# Tuning a minibinder against a Planctomycetaceae DUF1579 protein

The target, a DUF1579 domain-containing protein from a Planctomycetaceae bacterium: MKMMRLLILAAFLLTSATGFSNASAEDLSGAWKGTWSNSNNRHTGPLRGRFIALNDSQYRAIFRGRFFGILPFRYAVVLDAAEQEDGSIRLRGSTFVSRLYGTFDYDATVRDGHFESTYTSSRFEGTFSMDRRSTRRK

The starting binder, 90 residues long: DDFDEDDEEDFAEFVKKTMEAYRKGKVTLEEMSLSDLIELIEALYYMLADEGADESYADFSPEDIERMFEYYAELLKAAEKELEEKLKKQ

Here is the predicted structure of the unmutated complex.
């Protein structure tokens, strides 16, 4: 198990070392901060994200936040990335969250340092909305 | 702060901040609706059963995992008590 994770990390590093860059105008690196909302119960809460490039067309998104102001959560989803004609990036993916919440589908756009996604499942829907934290001074 | 470190790596710090807010009374169970409280209790049962993806916790220290699950258990006990109180007031 640890050997497999190390091999995955090594392969990831070797891929990054090839120097190939995404031609997209949008930069998904760094920390992302914002809010989630649920349309069904009108709840909102803090949301944080990171995006780790797996290859030229996929990111591992790591989301964390709080439900009800008191229940922290963290999970990951693989998002398929496609550059749009306007230079934005569309991200789509699906993940099993839990037996209580089921499988959630994500459809997102990154534009001008802003990540906006819908999420949907058989019973719940809402949005993720985040801005990229600056890697440069204000 | 432009270098908010809890944004980048520290879910454990995020949990600690959440625990502090709860203990200080900044977020209370009393303000939750009955339906939301029931949903919280169900979520806590699933989280304590360790049903989440294990890769989501791969970078946690054992101490941070223990602290997180201790918080979930404490919160569940408090939420069940609050549920009892709300049912008496219905």
């Amino acid at each position: 198990m640890k050997m497999m994770r190390l091999l995955i990390l090594a392969a990831f590093l070797l891929t990054s070392a090839t120097g190939f860059s995404n031609a997209s105008a949008e930069d998904l690196s760094g920390a992302w901060k914002g809010t989630w909302s649920n349309s069904n119960n009108r709840h909102t809460g803090p949301l944080r994200g990171r995006f780790i490039a797996l290859n030229d067309s996929q990111y591992r998104a790591i989301f964390r936040g709080r439900f009800f102001g008191i229940l922290p959560f963290r999970y990951a989803v693989v998002l398929d990335a496609a550059e749009q004609e306007d230079g934005s990036i569309r991200l789509r993916g699906s993940t099993f969250v839990s037996r209580l919440y089921g499988t959630f589908d994500y459809d997102a756009t990154v534009r001008d340092g802003h990540f906006e996604s819908t999420y949907t499942s058989s019973r719940f829907e809402g949005t993720f909305s985040m801005d990229r934290r600056s890697t440069r001074r204000k | 702060d432009d270098f908010d470190e809890d944004d980048e790596e520290d879910f454990a710090e995020f949990v600690k901040k959440t625990m502090e807010a709860y203990r200080k009374g900044k977020v209370t169970l009393e303000e939750m609706s009955l339906s939301d409280l029931i949903e919280l209790i169900e979520a806590l049962y699933y989280m304590l059963a360790d049903e989440g993806a294990d890769e989501s916790y791969a970078d946690f220290s054992p101490e941070d995992i223990e602290r997180m699950f201790e918080y979930y258990a404490e919160l569940l006990k408090a939420a069940e008590k609050e549920l009892e109180e709300k049912l008496k007031k219905q």

The site combines grease and positive charge. Target Phe68, Ile70, Leu71 and Pro72 form a hydrophobic stretch that meets the binder's three helices. Target Arg48, Arg74 and Arg133 pair with aspartates in the binder's loops.

All structures and changes in binding here are predicted, not measured.

## Trial 1: D7I, A43I and E55Q

Problem: What is the verdict on these swaps: tighter, looser or the same?

Solution: About the same, by prediction, so the starting sequence remains the working design. Binder loop residue Asp7 trades salt bridges with target Arg48 and Arg133 for an isoleucine contact with target Ala31. In helix 2, Ile43 packs against target Leu71 and Tyr101, which alanine only grazed. Binder position 55 stays peripheral. A gain and a loss may cancel, but the effects cannot be separated.

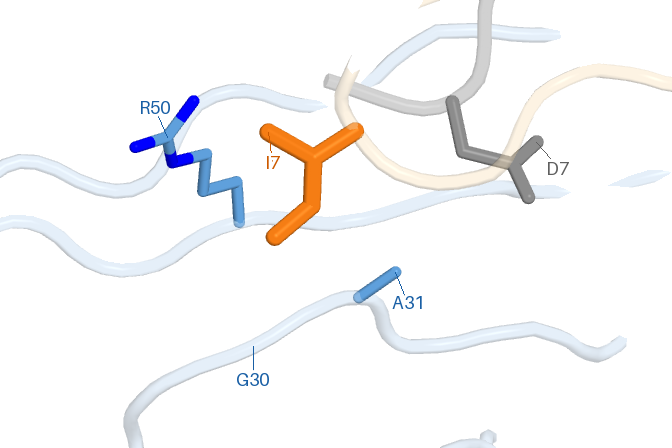
D7I near target Ala31 and Arg50, with the old binder overlaid on the new pose: old side chain gray, new one orange, target residues blue. Only one of the repeated predictions is pictured each time, with dashes for its possible hydrogen bonds; some don't hold up in repeat predictions, and the text doesn't count them.

## Trial 2: F69E

Problem: Does F69E do anything to binding at all?

Solution: Yes, it strengthens predicted binding and joins the working design. Neither side chain at this helix 3 position makes steady contact with the target. The pose shifts, however, and binder Asp59 moves its salt bridge from target Arg74 to Arg60 while gaining a backbone hydrogen bond to Arg74. Extra negative charge may suit this arginine-rich site, though no direct contact explains the gain.

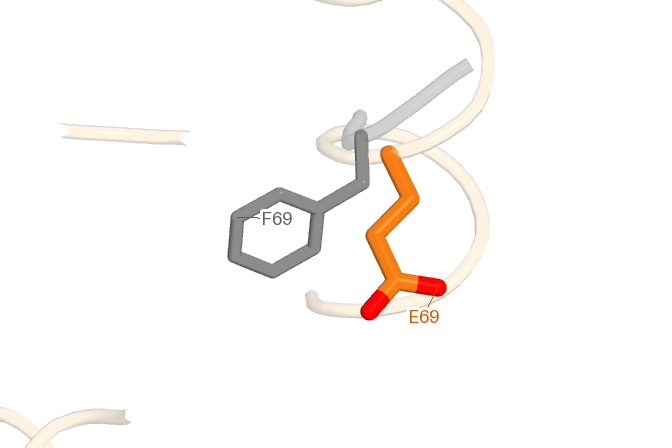
F69E, with no target residue close enough to draw.

## Trial 3: T18I, E42L and A43L

Problem: With these swaps, would the binder hold the target more firmly?

Solution: Yes, a firmer hold is predicted, and all three are carried forward. In helix 2, binder Leu43 rests against target Leu71 and Tyr101, plausibly filling space that alanine left open. Binder Leu42 only brushes target Leu100, as glutamate did. In helix 1, Ile18 keeps threonine's contacts with target Arg66 and Ile70 but not Pro72.

The pose shifts too: binder Asp6 reaches target Pro46 and Arg66, and binder Asp7 pairs with target Arg48. No single swap can claim the credit.

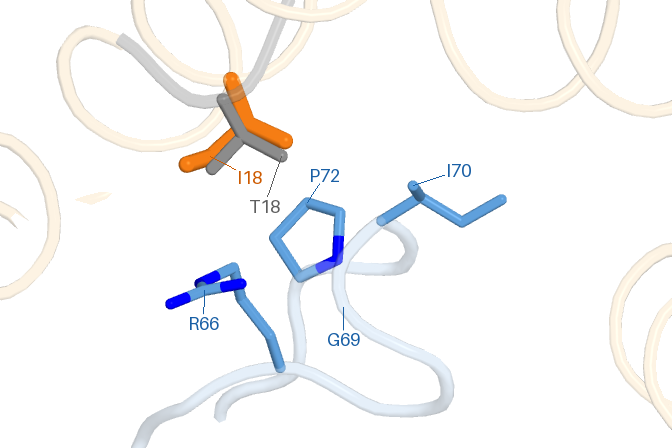
T18I beside target Arg66, Gly69, Ile70 and Pro72.

## Trial 4: S56Q

Problem: Briefly, what does S56Q do to binding?

Solution: It greatly impairs predicted binding and is dropped. Binder Ser56, in a loop, shares a backbone-to-backbone hydrogen bond with target Ala76. Glutamine replaces this with other bonds to target Arg74 and Ala76 and lies against Tyr75. Meanwhile, binder Asp6 and Asp7 each lose a salt bridge. The longer side chain may disturb a close backbone pairing that its new contacts cannot replace.

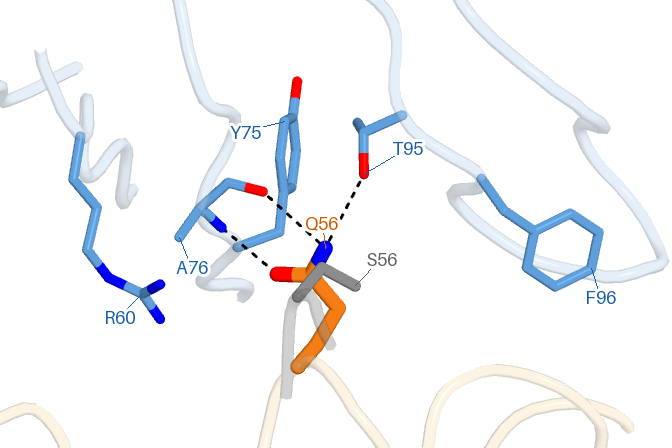
S56Q with target Arg60, Tyr75, Ala76 and Phe96.

## Trial 5: D4E

Problem: Is the binder improved by D4E?

Solution: It appears not; predicted binding worsens sharply, so Asp4 stays. The swap keeps the charge and adds one methylene to a binder loop residue with no lasting target contact in either form. Elsewhere, binder Asp6 leaves target Pro46 and Arg66, and binder Asp59 loses its bond to target Arg74. Local contacts do not explain so large an effect.

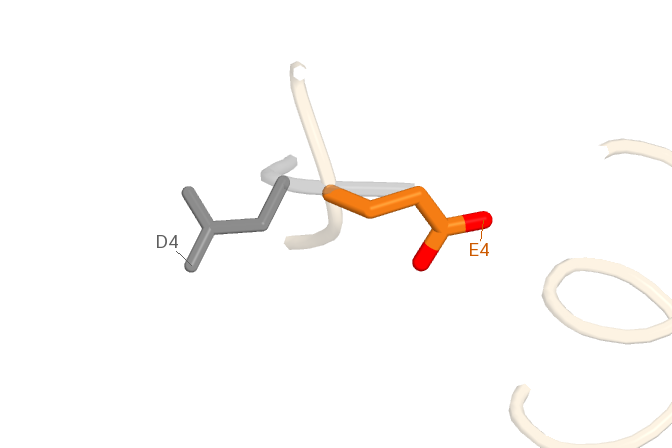
D4E, with no target residue near enough to show.

## Trial 6: Y57F

Problem: Does Y57F favour or disfavour binding?

Solution: It strongly disfavours binding in the model and is not kept. Binder loop residue Tyr57 lightly touches target Arg74 and Val97, whereas phenylalanine makes no steady contact. The salt bridge from binder Asp64 to target Arg74 also disappears. The hydroxyl may help organize this region, although it has no identified hydrogen bond to the target.

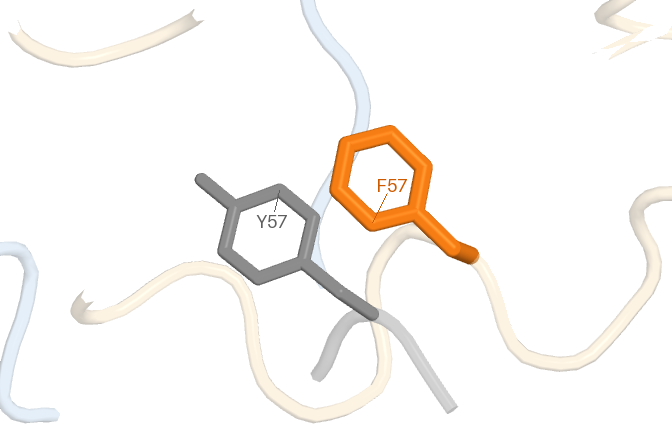
Y57F, with the old binder overlaid on the new pose and no target residue in range.

## Trial 7: D2W

Problem: Is binding tighter, looser or the same with D2W?

Solution: Looser, by prediction, so the working design keeps Asp2. Near the binder's N terminus, this aspartate forms a salt bridge with target Arg48. Tryptophan gives that up and merely skims target Gly69. The likely cost is a lost charge pair with little packing in return.

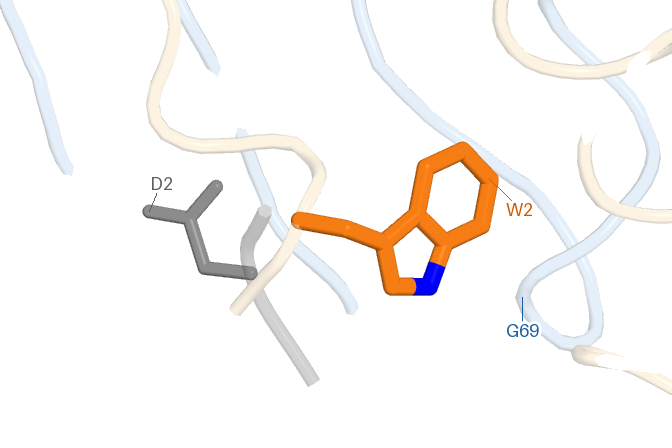
D2W near target Gly69, with the old binder overlaid on the new pose.

## Trial 8: F14E, L44I and L48V

Problem: Do these swaps affect binding at all?

Solution: Yes, they greatly weaken computed binding, and none is kept. In helix 1, binder Phe14 lies against target Gly65 and Pro72; glutamate instead forms a salt bridge with target Arg64. In helix 2, Ile44 packs more fully against target Leu71, while binder position 48 stays out of contact. Losing the aromatic ring is a plausible cause, though that swap is not tested alone.

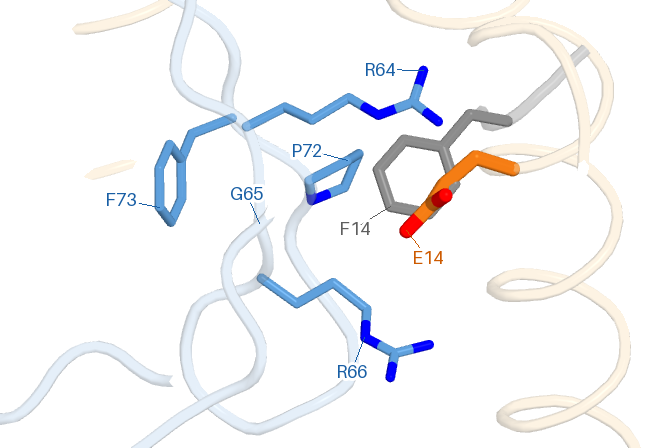
F14E among target Arg64, Gly65, Arg66, Pro72 and Phe73.

## Trial 9: L43W

Problem: Would L43W give the binder a firmer hold?

Solution: No, the expected hold is less firm, and Leu43 stays. At this helix 2 position, tryptophan retains leucine's contact with target Leu71 but exchanges target Tyr101 for Phe67. Both side chains are hydrophobic, so shape probably matters: the broad, rigid ring may fit less well between target Leu71 and Tyr101.

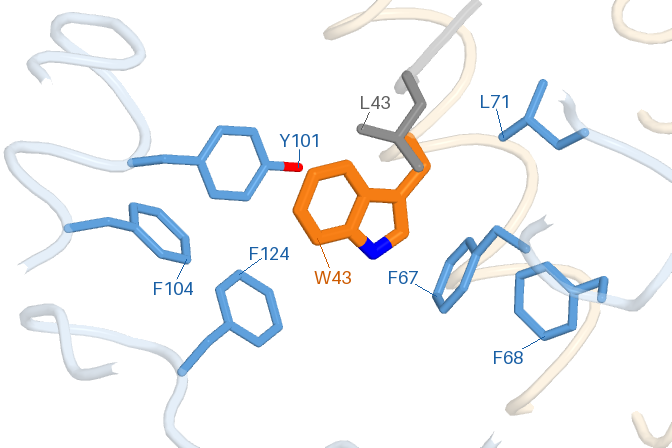
L43W with target Phe67, Phe68, Leu71 and Tyr101.

## Trial 10: D10E, K17E and L48V

Problem: In brief, what happens to binding with this trio?

Solution: Predicted binding is badly impaired, and all three are discarded. Binder Glu10, in a loop, just reaches target Arg64, and position 17 in helix 1 still has no partner. Val48 in helix 2 gains a contact with target Met4. The pose shifts, breaking the salt bridges from binder Asp6 and Asp7 to target Arg66 and Arg48. Adding negative charge is evidently no guarantee of improvement.

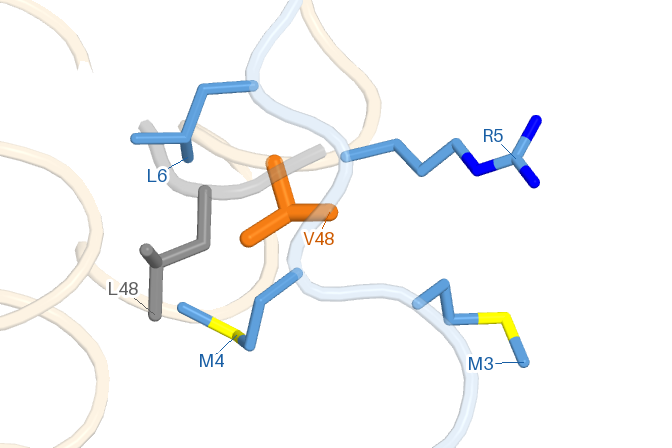
L48V near target Met3, Met4, Arg5 and Leu6, with the old binder overlaid on the new pose.

## Trial 11: I18F, D36T and E39T

Problem: Do these swaps make a better binder?

Solution: It appears not; modelled binding is far worse, and the working design stands. Before the swaps, binder Ile18 contacts target Arg66 and Ile70. In helix 2, Asp36 and Glu39 hydrogen-bond to target His43 and Tyr101 respectively, and both touch target Phe68. The variant cannot be placed reliably, so its contacts are unknown. Threonine may miss those bonds, or phenylalanine may crowd the interface.

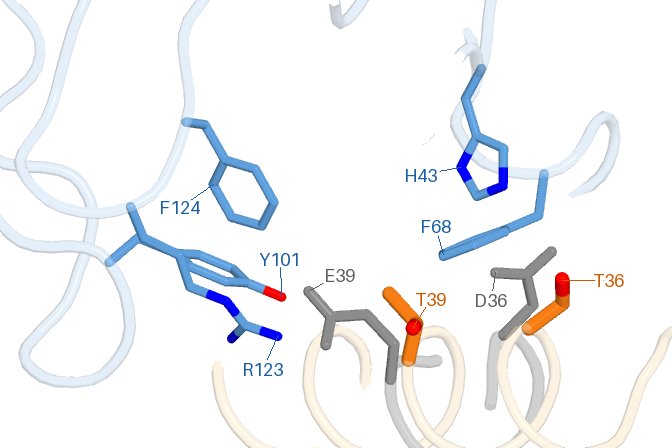
E39T and D36T, with the variant overlaid on the earlier pose, near target His43, Phe68 and Tyr101.

## Trial 12: Y71F

Problem: Does Y71F work for or against binding?

Solution: Heavily against, according to the prediction, so Tyr71 stays. This helix 3 tyrosine hydrogen-bonds to the backbone of target Ile70 and leans on target Pro72. Phenylalanine loses both interactions, leaving a glancing contact with Ile70, and the pose shifts. Since only the hydroxyl is removed, its bond probably holds the ring in place.

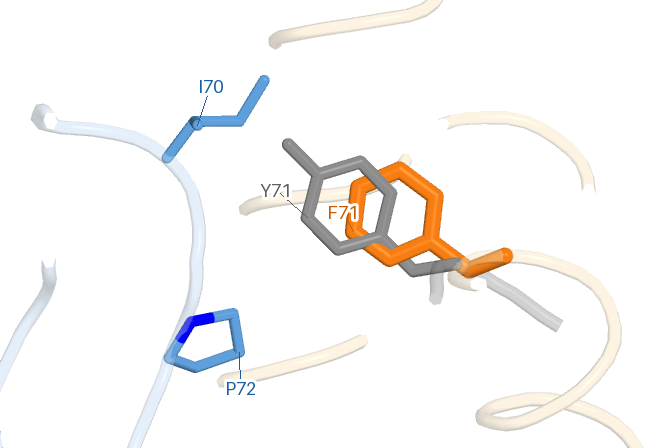
Y71F beside target Ile70 and Pro72.

## Trial 13: F11H

Problem: What is the call on F11H: tighter, looser or unchanged?

Solution: Much looser in the prediction, and the swap is dropped. Binder Phe11, in helix 1, packs across target Pro72, Phe73 and Arg74. With histidine, no trustworthy pose emerges. A smaller, more polar ring is presumably a poor cover for this stretch of target strand.

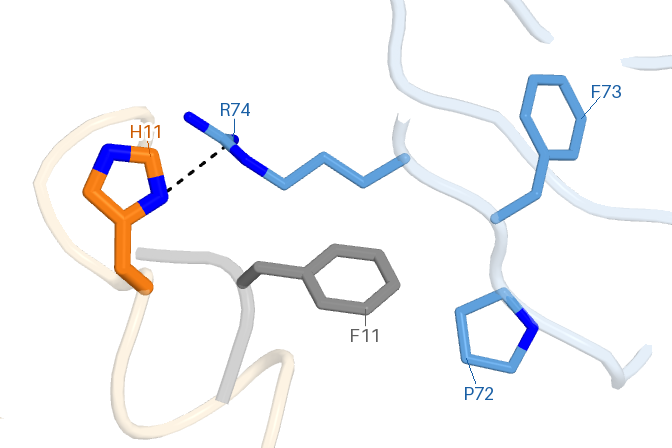
F11H with target Pro72, Phe73 and Arg74.

## Trial 14: E9I

Problem: Does E9I make any difference to binding?

Solution: Yes, it weakens predicted binding severely, so Glu9 remains. This binder loop residue lies against target Arg50 and Arg64 and forms a salt bridge with Arg50. Isoleucine only grazes Arg64. Binder Glu8 picks up the Arg50 bridge, but apparently cannot replace the combination of charge and packing.

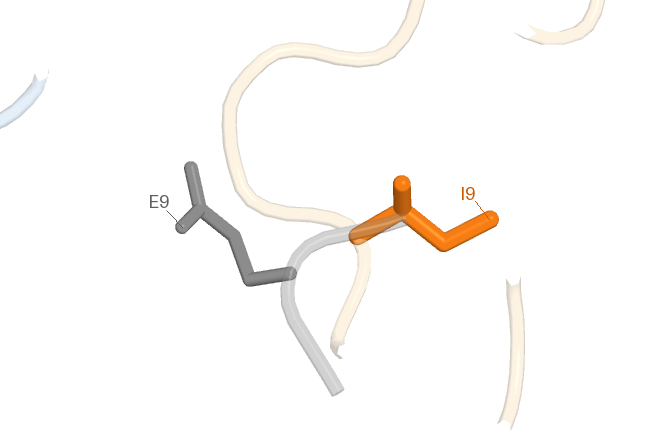
E9I, with the old binder overlaid on the new pose and no target residue close enough to draw.

## Trial 15: S56D

Problem: Would the binder grip more firmly with S56D?

Solution: No, far less firmly in the model, and Ser56 stays. Aspartate gains a salt bridge with target Arg60, a backbone hydrogen bond to target Arg74 and contact with target Tyr75. Yet the pose shifts, and the backbone pairing with target Ala76 is lost, as it was with glutamine. Both results suggest that serine suits this loop because it permits that pairing.

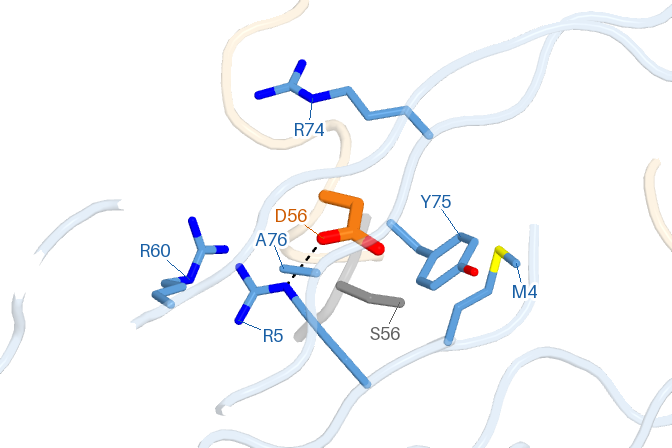
S56D near target Arg60, Arg74, Tyr75 and Ala76, with the old binder overlaid on the new pose.

## Trial 16: F14W, V27I and L44I

Problem: In short, how does binding respond to these swaps?

Solution: Predicted binding falls steeply, and none is retained. Binder Trp14 spreads over target Arg48, Arg64, Gly65 and Arg66 but gives up phenylalanine's contact with Pro72. Binder Asp7 loses both its salt bridges. Binder loop residue Ile27 touches target Ile70 as valine did, and Ile44 again settles against target Leu71.

Both replacements for binder Phe14 leave target Pro72, which may explain the losses. Both also come with L44I, so the cause remains uncertain.

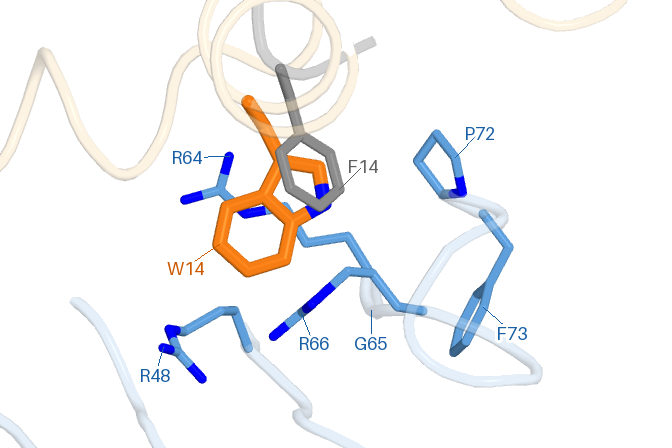
F14W among target Arg48, Arg64, Gly65, Arg66 and Pro72.

## The final design

The best design comes from trial 3 and carries T18I, E42L, A43L and F69E. Its predicted binding is far better than that of the starting design, and its interface is modelled with confidence.

Final sequence: DDFDEDDEEDFAEFVKKIMEAYRKGKVTLEEMSLSDLIELILLLYYMLADEGADESYADFSPEDIERMEEYYAELLKAAEKELEEKLKKQ

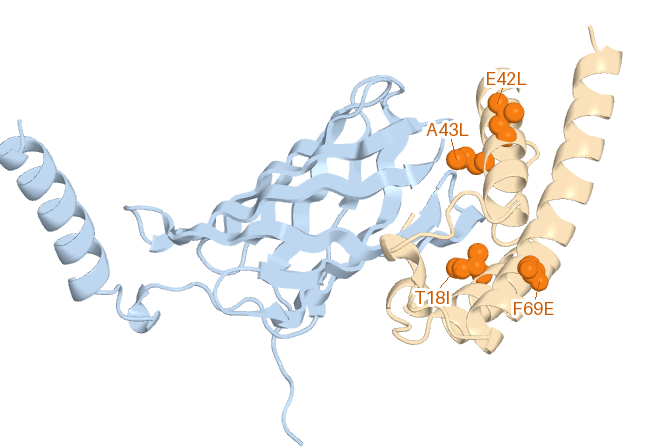
The final complex, with the target pale blue, the binder pale orange and side chains that differ from the start as orange spheres.

## What this target wants from a binder

The predictions favour a closely fitted hydrophobic cover for target Phe68, Ile70, Leu71 and Pro72. On the binder, that means phenylalanine at 11 and probably 14, with aliphatic residues such as Ile18, Leu40 and Leu43. Leucine at 43 reaches target Tyr101 and fares better than tryptophan.

They also favour precise polar contacts. Binder position 71 needs its tyrosine hydroxyl, which bonds to the target backbone, and position 56 does best as serine, paired with target Ala76. Binder Asp36 and Glu39 seem worth keeping for their bonds to target His43 and Tyr101, though neither is tested alone.

Against the target's arginines, the predictions favour well-placed acids, most clearly binder Asp2 and Glu9, with Asp6 and Asp7 adding salt bridges. Binder Glu69 helps without touching the target.

The changes to avoid, by these predictions, are replacing paired acids with hydrophobic residues, removing the hydroxyl from binder Tyr57 or Tyr71, and adding bulk where packing is already established. A new salt bridge may not repay a lost contact, and even a swap as mild as D4E can be costly.